# A helical minibinder against an EscE/YscE/SsaE co-chaperone

The surface covered by the binder was largely helical, a stretch of leucine, alanine and valine side chains bordered by glutamate, glutamine and lysine. It belonged to an EscE/YscE/SsaE family type III secretion system needle protein co-chaperone from Endozoicomonadaceae.

Target sequence: MGKINNQTSQEEIKISELEERLIHDQSSDFRDHLMSQLFDQLIKLKNLRNKGMSPEEYNRIESLILAVSAAGETVSKAWDKHHKKSLQPSI

Starting sequence of the 81-residue minibinder: SSAAQEFKEAADNFDPDGDEESKKKLFKSYRKVTKEALGEEEEEEDEEEVEEELARLGMSAQQLVISVAFNAIAVTDIIAN

Predicted starting complex, target first:
Amino acid sequence: MGKINNQTSQEEIKISELEERLIHDQSSDFRDHLMSQLFDQLIKLKNLRNKGMSPEEYNRIESLILAVSAAGETVSKAWDKHHKKSLQPSI
Amino acid sequence: SSAAQEFKEAADNFDPDGDEESKKKLFKSYRKVTKEALGEEEEEEDEEEVEEELARLGMSAQQLVISVAFNAIAVTDIIAN
């Protein structure tokens, strides 16, 4: 009889479970959820940048804006690899 | 900044089916960006240390992508607040 461990990673989110969610995400609901959260953070960063700040802070925010955009790019690439398969590349 | 540029390049070249170098560059560059954004001391990790840590964690390309996304959300939340 196996042991039940339904609390294996409440705080440390089971990355393997999230990976399976992305792989089985045929409707793109999970991808869209991640992208939406990243987009919200991107908007927060851009709004923060519009306020006055030191040149050093400005540069760090600029860097993070680039990083959040790149993170979204990796999520999209991972989803596309498992669901689009390049069967019909977009125009 | 050079850290953000490295991360963007790593993301641009990232291949989820791909090689260990792709995962290593993404992991290393994102850790640099995160620490720089939080104003922490920049650390100088060589590639061998990054490879050992990544291998020890055993993350697949997909797991790394998700970890990066959640960390980007969390870091931005800290800074925006």

No experimental affinity data underlie this account; all structures and outcomes are predictions. Each candidate was made from, and compared with, the reference, meaning the best design up to that point. Every swap was in the binder.

## Helices 1 and 4 of the starting binder

The first candidate changed phenylalanine 7 to leucine and was disfavored by the calculation. In helix 1, the ring had covered target Ala67 and Ala70. The smaller leucine may have left this shallow patch underfilled, although the complex could not be modelled reliably.

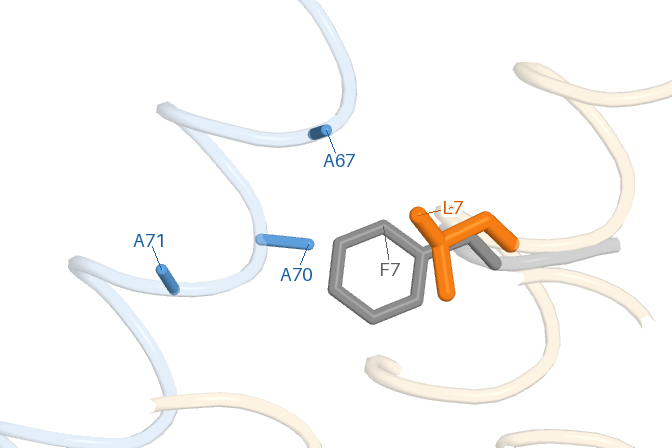
Phenylalanine 7 to leucine near target Ala67, Ala70 and Ala71, with the old side chain gray, the new one orange and target residues blue. Only one of the repeated predictions is pictured each time, with dashes for its possible hydrogen bonds; the description keeps to bonds found in a majority of the models.

Swapping aspartate 12 to glutamate and aspartate 77 to isoleucine was disfavored too. Binder Asp12 had sat near the like-charged target Glu73, its backbone hydrogen-bonded to target Lys77, while binder Asp77 formed a salt bridge with target Lys44. Glutamate kept the potentially repulsive charge and isoleucine could not form the bridge, but the new arrangement was uncertain.

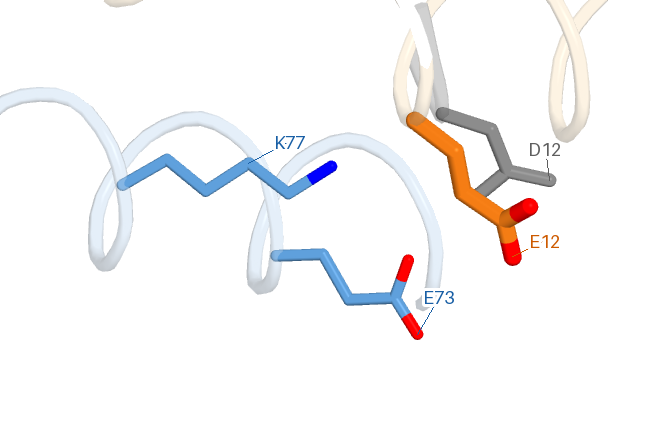
Aspartate 12 to glutamate beside target Glu73 and Lys77.

The calculation disfavored asparagine 71 to leucine combined with threonine 76 to isoleucine, both in helix 4. Asn71 had made no persistent target contact, whereas Thr76 rested against target Gln41 and Leu45. With no dependable model, the cost of the added hydrophobic bulk could not be traced to either site.

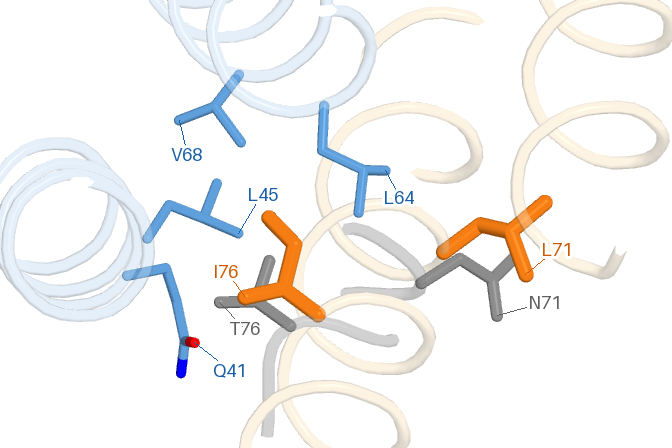
Threonine 76 to isoleucine and asparagine 71 to leucine, with target Gln41, Leu45, Leu64 and Val68.

Glutamine 63 to tyrosine, paired with phenylalanine 70 to tyrosine, was also disfavored. Gln63 had lain against target Ile15 and Glu19, and Phe70 against target Leu18 and Leu34. One swap introduced a bulky ring and the other only a hydroxyl, but the binder's placement was too doubtful to separate their effects.

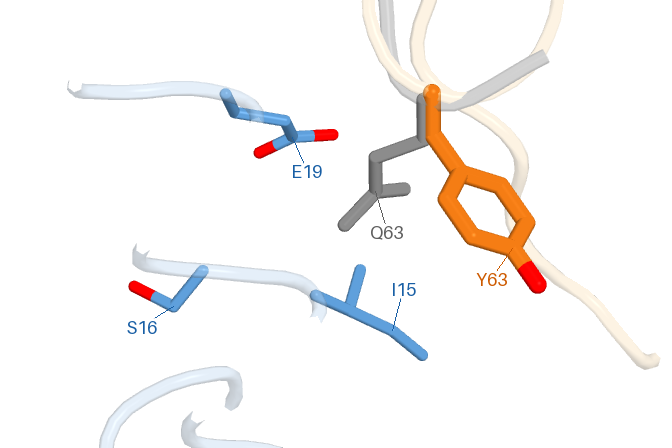
Glutamine 63 to tyrosine near target Ile15, Ser16 and Glu19.

## Binder position 66 and the flanking helices

Isoleucine 66 to leucine was strongly favored by the calculation, and this candidate became the reference. The helix 4 side chain kept its contacts with target Leu18 and Glu19 and now reached target Phe30. Leucine branches farther from the backbone than isoleucine and suits helices better, which plausibly improved the fit in this mostly hydrophobic pocket. Elsewhere, binder Ala37 gained a backbone hydrogen bond to target Arg60, and binder Val68 drew away from target Ala71.

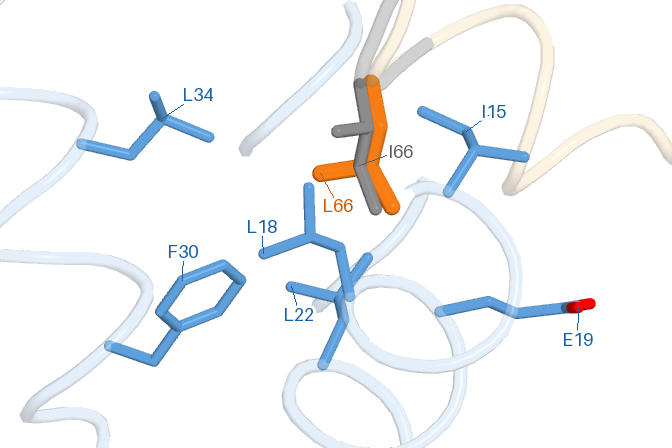
Isoleucine 66 to leucine among target Leu18, Glu19, Leu22, Phe30 and Leu34.

Glutamate 36 to lysine, in helix 2, was strongly disfavored. The glutamate had only grazed target Arg60 and Ser63, and the lysine grazed Arg60 alone. A positive charge near arginine may have been repulsive, but such faint contacts did not explain so large an effect.

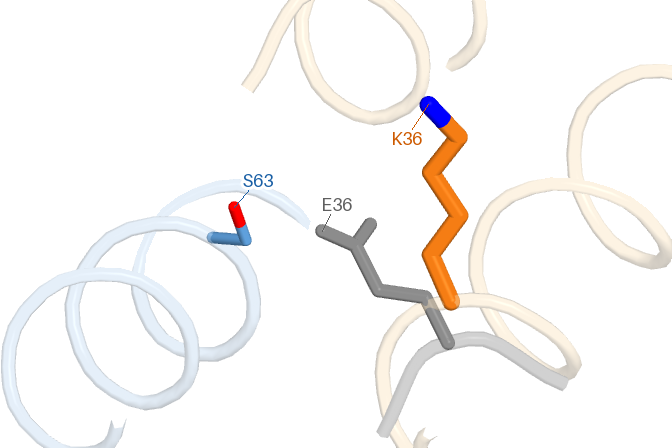
Glutamate 36 to lysine beside target Ser63.

The next candidate, alanine 4 to asparagine with leucine 66 to tyrosine, was heavily disfavored. Binder Ala4 had fitted against target Ser63 and the target's own Leu66, while binder Leu66 occupied the Phe30 pocket. Both replacements were larger and more polar, so crowding was possible, though no trustworthy complex emerged.

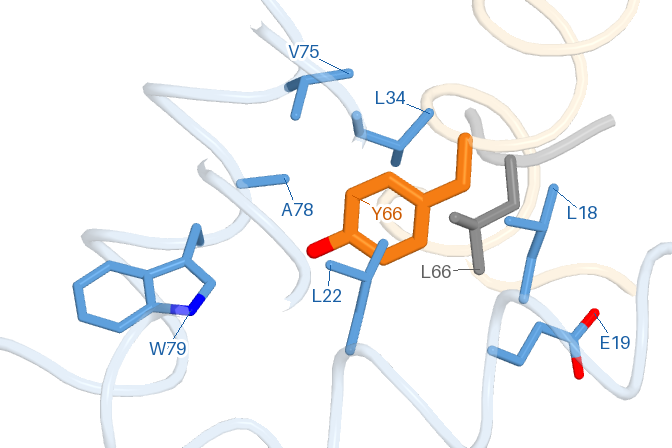
Leucine 66 to tyrosine with target Leu18, Glu19, Leu22, Leu34 and Trp79.

Phenylalanine 7 to tryptophan together with alanine 11 to leucine was likewise strongly disfavored. Both original residues had touched target Ala70, and the Ala11 backbone had hydrogen-bonded to target Lys77. Enlarging both may have pushed helix 1 away from the target, but its position was unresolved.

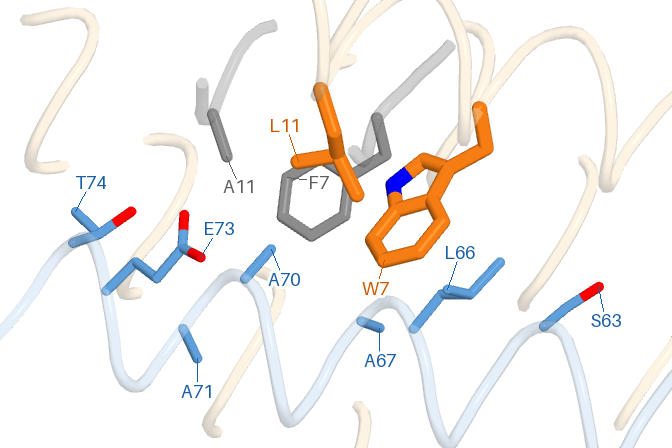
Phenylalanine 7 to tryptophan and alanine 11 to leucine opposite target Ala67, Ala70, Ala71 and Thr74.

The calculation strongly disfavored glutamate 36 to glutamine with leucine 66 to alanine. The first swap removed a charge near target Arg60, and the second removed most of the side chain that had reached target Phe30. An emptied pocket was a plausible cause, untested separately and without a reliable structure to support it.

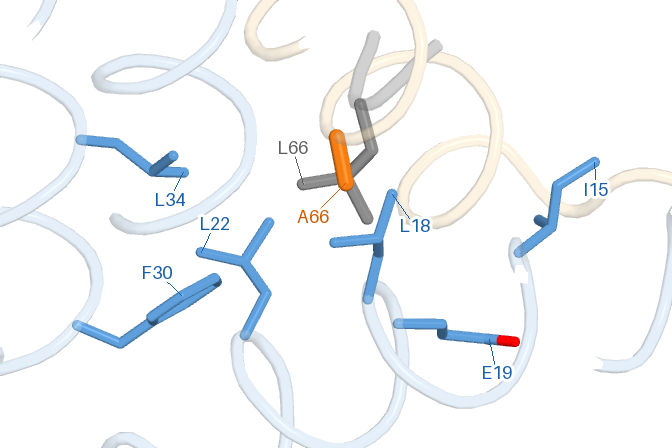
Leucine 66 to alanine among target Leu18, Glu19, Leu22 and Phe30.

## The surroundings of target Glu19 and Ala70

Glutamine 63 to asparagine with aspartate 77 to glutamate was disfavored by a wide margin. In the reference, Gln63 had hydrogen-bonded to target Glu19; the shorter asparagine still touched Ile15 and Glu19 but lost that bond. Binder Glu77 preserved the aspartate's hydrogen bond to target Gln41 and salt bridge with Lys44.

Binder Leu66 also lost contact with Glu19, and binder Ile73 lost its backbone hydrogen bond to Gln41. These losses apparently outweighed new contacts from binder Phe7 to target Ala71 and from binder Gln62 to target Leu22 and Ile23.

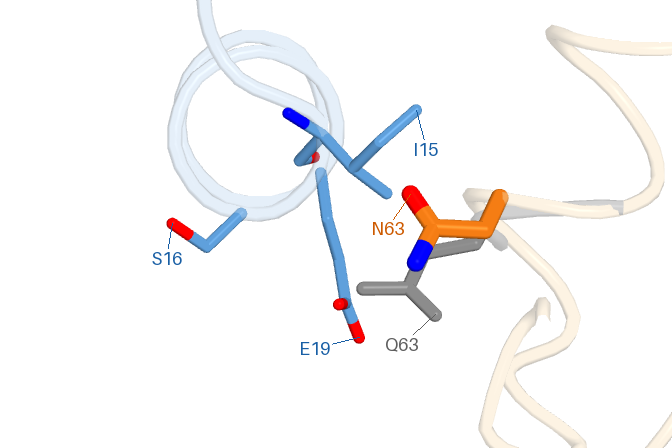
Glutamine 63 to asparagine beside target Ile15, Ser16 and Glu19.

Phenylalanine 7 to tyrosine plus leucine 66 to valine was strongly disfavored, and the binder could not be placed with confidence. Tyrosine brought a hydroxyl to the nonpolar patch at target Ala67 and Ala70. Valine, shorter than leucine and branched like the original isoleucine, was probably unable to reach target Phe30.

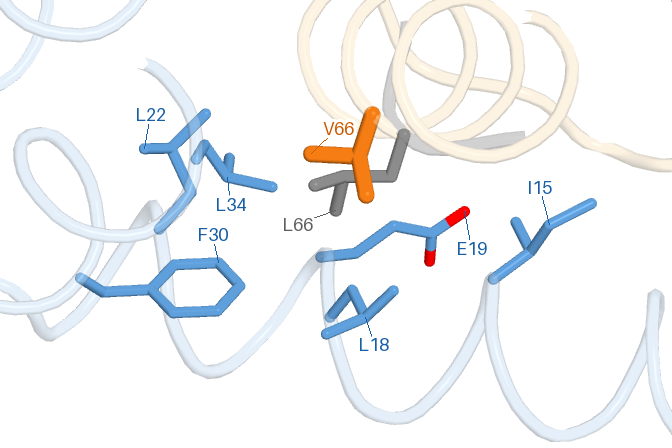
Leucine 66 to valine with target Leu18, Glu19, Leu22 and Phe30.

Changing leucine 26 to valine and leucine 66 to arginine was also heavily disfavored. Leu26, in helix 2, had rested on target Thr74, and valine offered less reach. Arginine could in principle pair with target Glu19, but its charge seemed ill suited to Leu18 and Phe30. The model was too uncertain to check either idea.

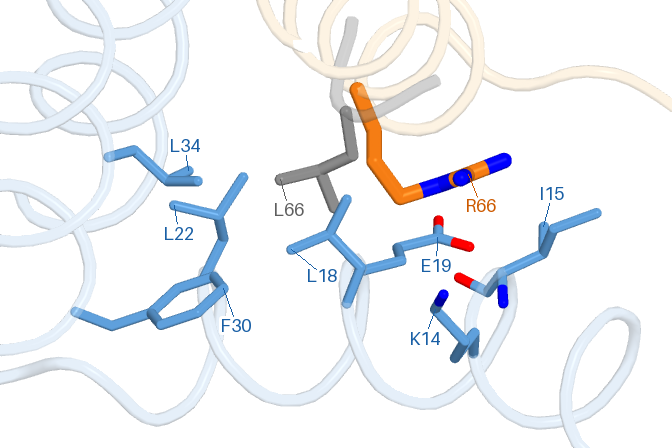
Leucine 66 to arginine near target Leu18, Glu19, Leu22 and Phe30.

Alanine 11 to threonine with glutamine 63 to leucine was strongly disfavored by the calculation. Threonine added a branched side chain where alanine had sat close to target Ala70, and leucine could not hydrogen-bond to target Glu19. Either might have mattered, as no settled binding arrangement was obtained.

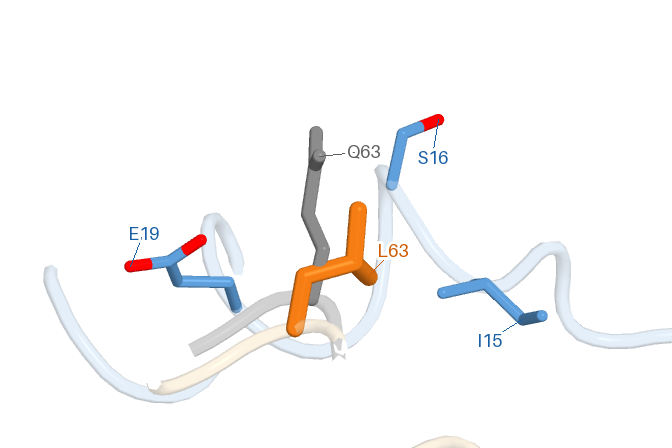
Glutamine 63 to leucine beside target Ile15, Ser16 and Glu19.

A candidate carrying alanine 11 to leucine and glutamine 63 to lysine was again strongly disfavored, with no dependable complex. Lysine might have formed a salt bridge with target Glu19, but any such benefit was insufficient. Leucine at position 11 may have crowded target Ala70, although that swap was never tested alone.

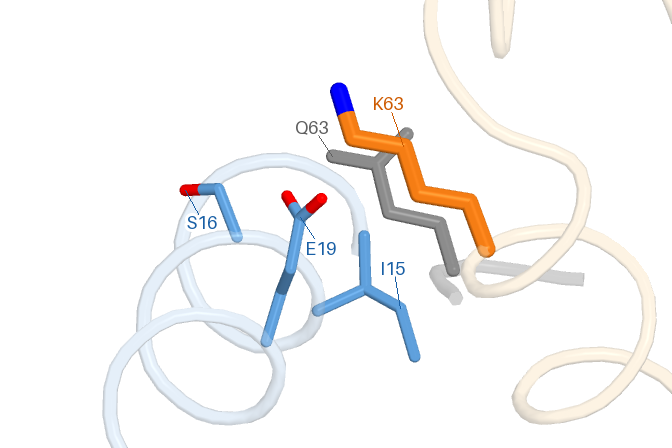
Glutamine 63 to lysine, laid onto the earlier design's pose, with target Ile15, Ser16 and Glu19.

## Helix 4 along target Leu34, Gln41 and Ala71

Phenylalanine 70 to tyrosine with threonine 76 to valine was favored by the calculation and carried forward as the reference. Tyr70 kept the contacts with target Leu18 and Leu34, and Val76 those with Gln41 and Leu45. Binder Ser1 gained a hydrogen bond to target Ser63, while binder Phe7 and Gln62 reached target Ala71 and Leu22, respectively. Binder Pro16 lost contact with target Ala78.

Valine replaced threonine's hydroxyl with a methyl at nearly constant size, which may have suited Leu45. Neither swap could be credited alone. Tyrosine 70 and the larger isoleucine 76 had each appeared in disfavored candidates, but with other partners and on the starting sequence.

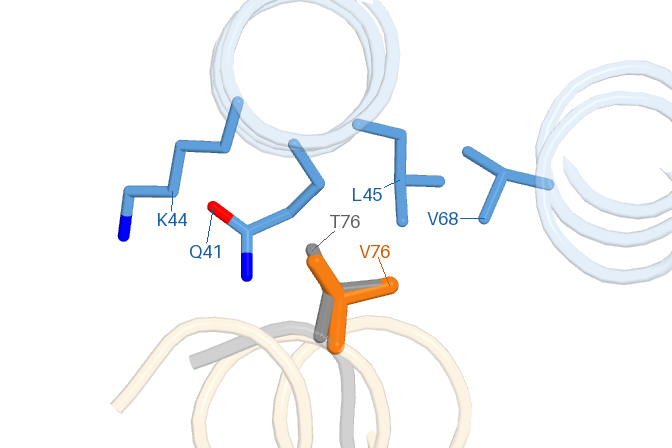
Threonine 76 to valine among target Gln41, Lys44, Leu45 and Val68.

Serine 67 to tyrosine with aspartate 77 to asparagine was neither favored nor disfavored, and the reference was kept. Like serine, the tyrosine only brushed target Ile15. Asn77 hydrogen-bonded to target Gln41 and Lys44, suggesting that a neutral polar group could substitute for the salt bridge. Binder Asp17 and Gln62 lost close packing with target Lys81, and the Ala37 backbone bond to target Arg60 disappeared.

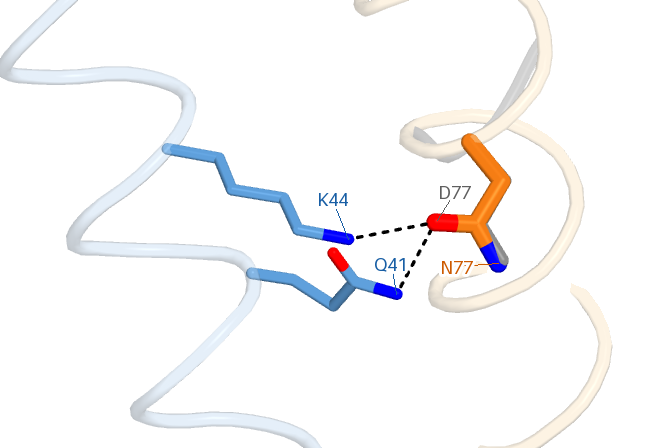
Aspartate 77 to asparagine beside target Gln41 and Lys44.

The calculation strongly disfavored alanine 74 to isoleucine with aspartate 77 to phenylalanine, yielding no credible placement. Ala74 had lacked any stable target contact. Phenylalanine, like isoleucine before it at position 77, could not supply the polar bonds to target Gln41 and Lys44, though the added bulk at position 74 might also have contributed.

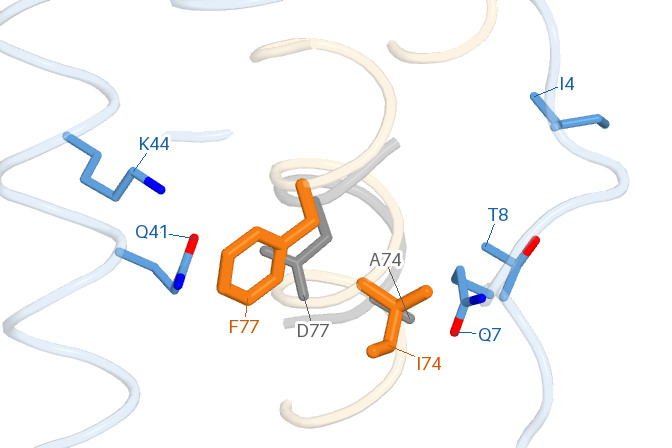
Aspartate 77 to phenylalanine and alanine 74 to isoleucine, with target Gln7, Thr8, Gln41 and Lys44.

Valine 33 to alanine with valine 68 to isoleucine was favored and became the reference. Position 33, in helix 2, gave up a marginal contact with target Ala67, while Ile68, like valine, only skimmed target Ala71. Binder Val76 gained contact with target Leu64; the Ser1 side-chain hydrogen bond to target Ser63 and the Ala37 backbone bond to target Arg60 were lost. The helices may have repacked slightly, but the contacts did not clearly explain the gain.

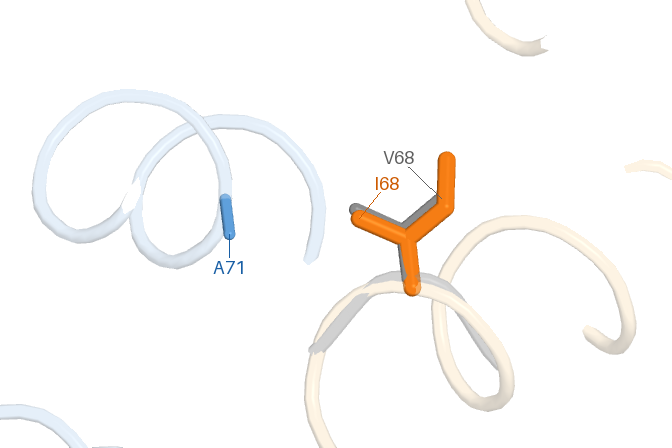
Valine 68 to isoleucine beside target Ala71.

## The interface as a whole

This last candidate was the best overall, strongly favored over the start and with a confidently predicted interface. It carried valine 33 to alanine, isoleucine 66 to leucine, valine 68 to isoleucine, phenylalanine 70 to tyrosine and threonine 76 to valine.

Final sequence: SSAAQEFKEAADNFDPDGDEESKKKLFKSYRKATKEALGEEEEEEDEEEVEEELARLGMSAQQLVLSIAYNAIAVVDIIAN

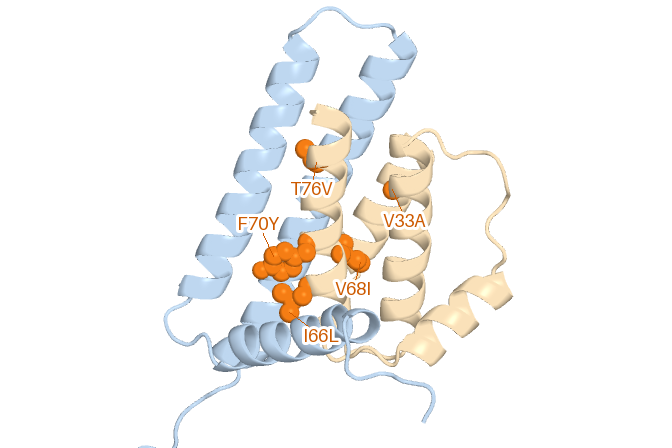
The final complex, with the target pale blue, the binder pale orange and side chains that differ from the start as orange spheres.

The predictions favored a hydrophobic helix 4 anchored by binder Leu66 against target Leu18, Leu22 and Phe30, the only gain traced to a single swap. They supported an aromatic ring at position 70 against target Leu18 and Leu34, and a compact nonpolar residue at 76 against target Leu45 and Leu64. Binder Val65 and Ile73, never varied, completed this face. On helix 1, the preferred pattern was Phe7 between small alanines at 4 and 11.

At the edges, the predictions favored glutamine at binder position 63 for target Glu19, and aspartate, or possibly asparagine, at 77 for target Gln41 and Lys44. The clearest single swaps to avoid were lysine at 36 and leucine at 7. Extra bulk on helix 1, smaller, aromatic or charged residues at 66, and hydrophobic residues at 77 were also disfavored, although that evidence came from paired swaps.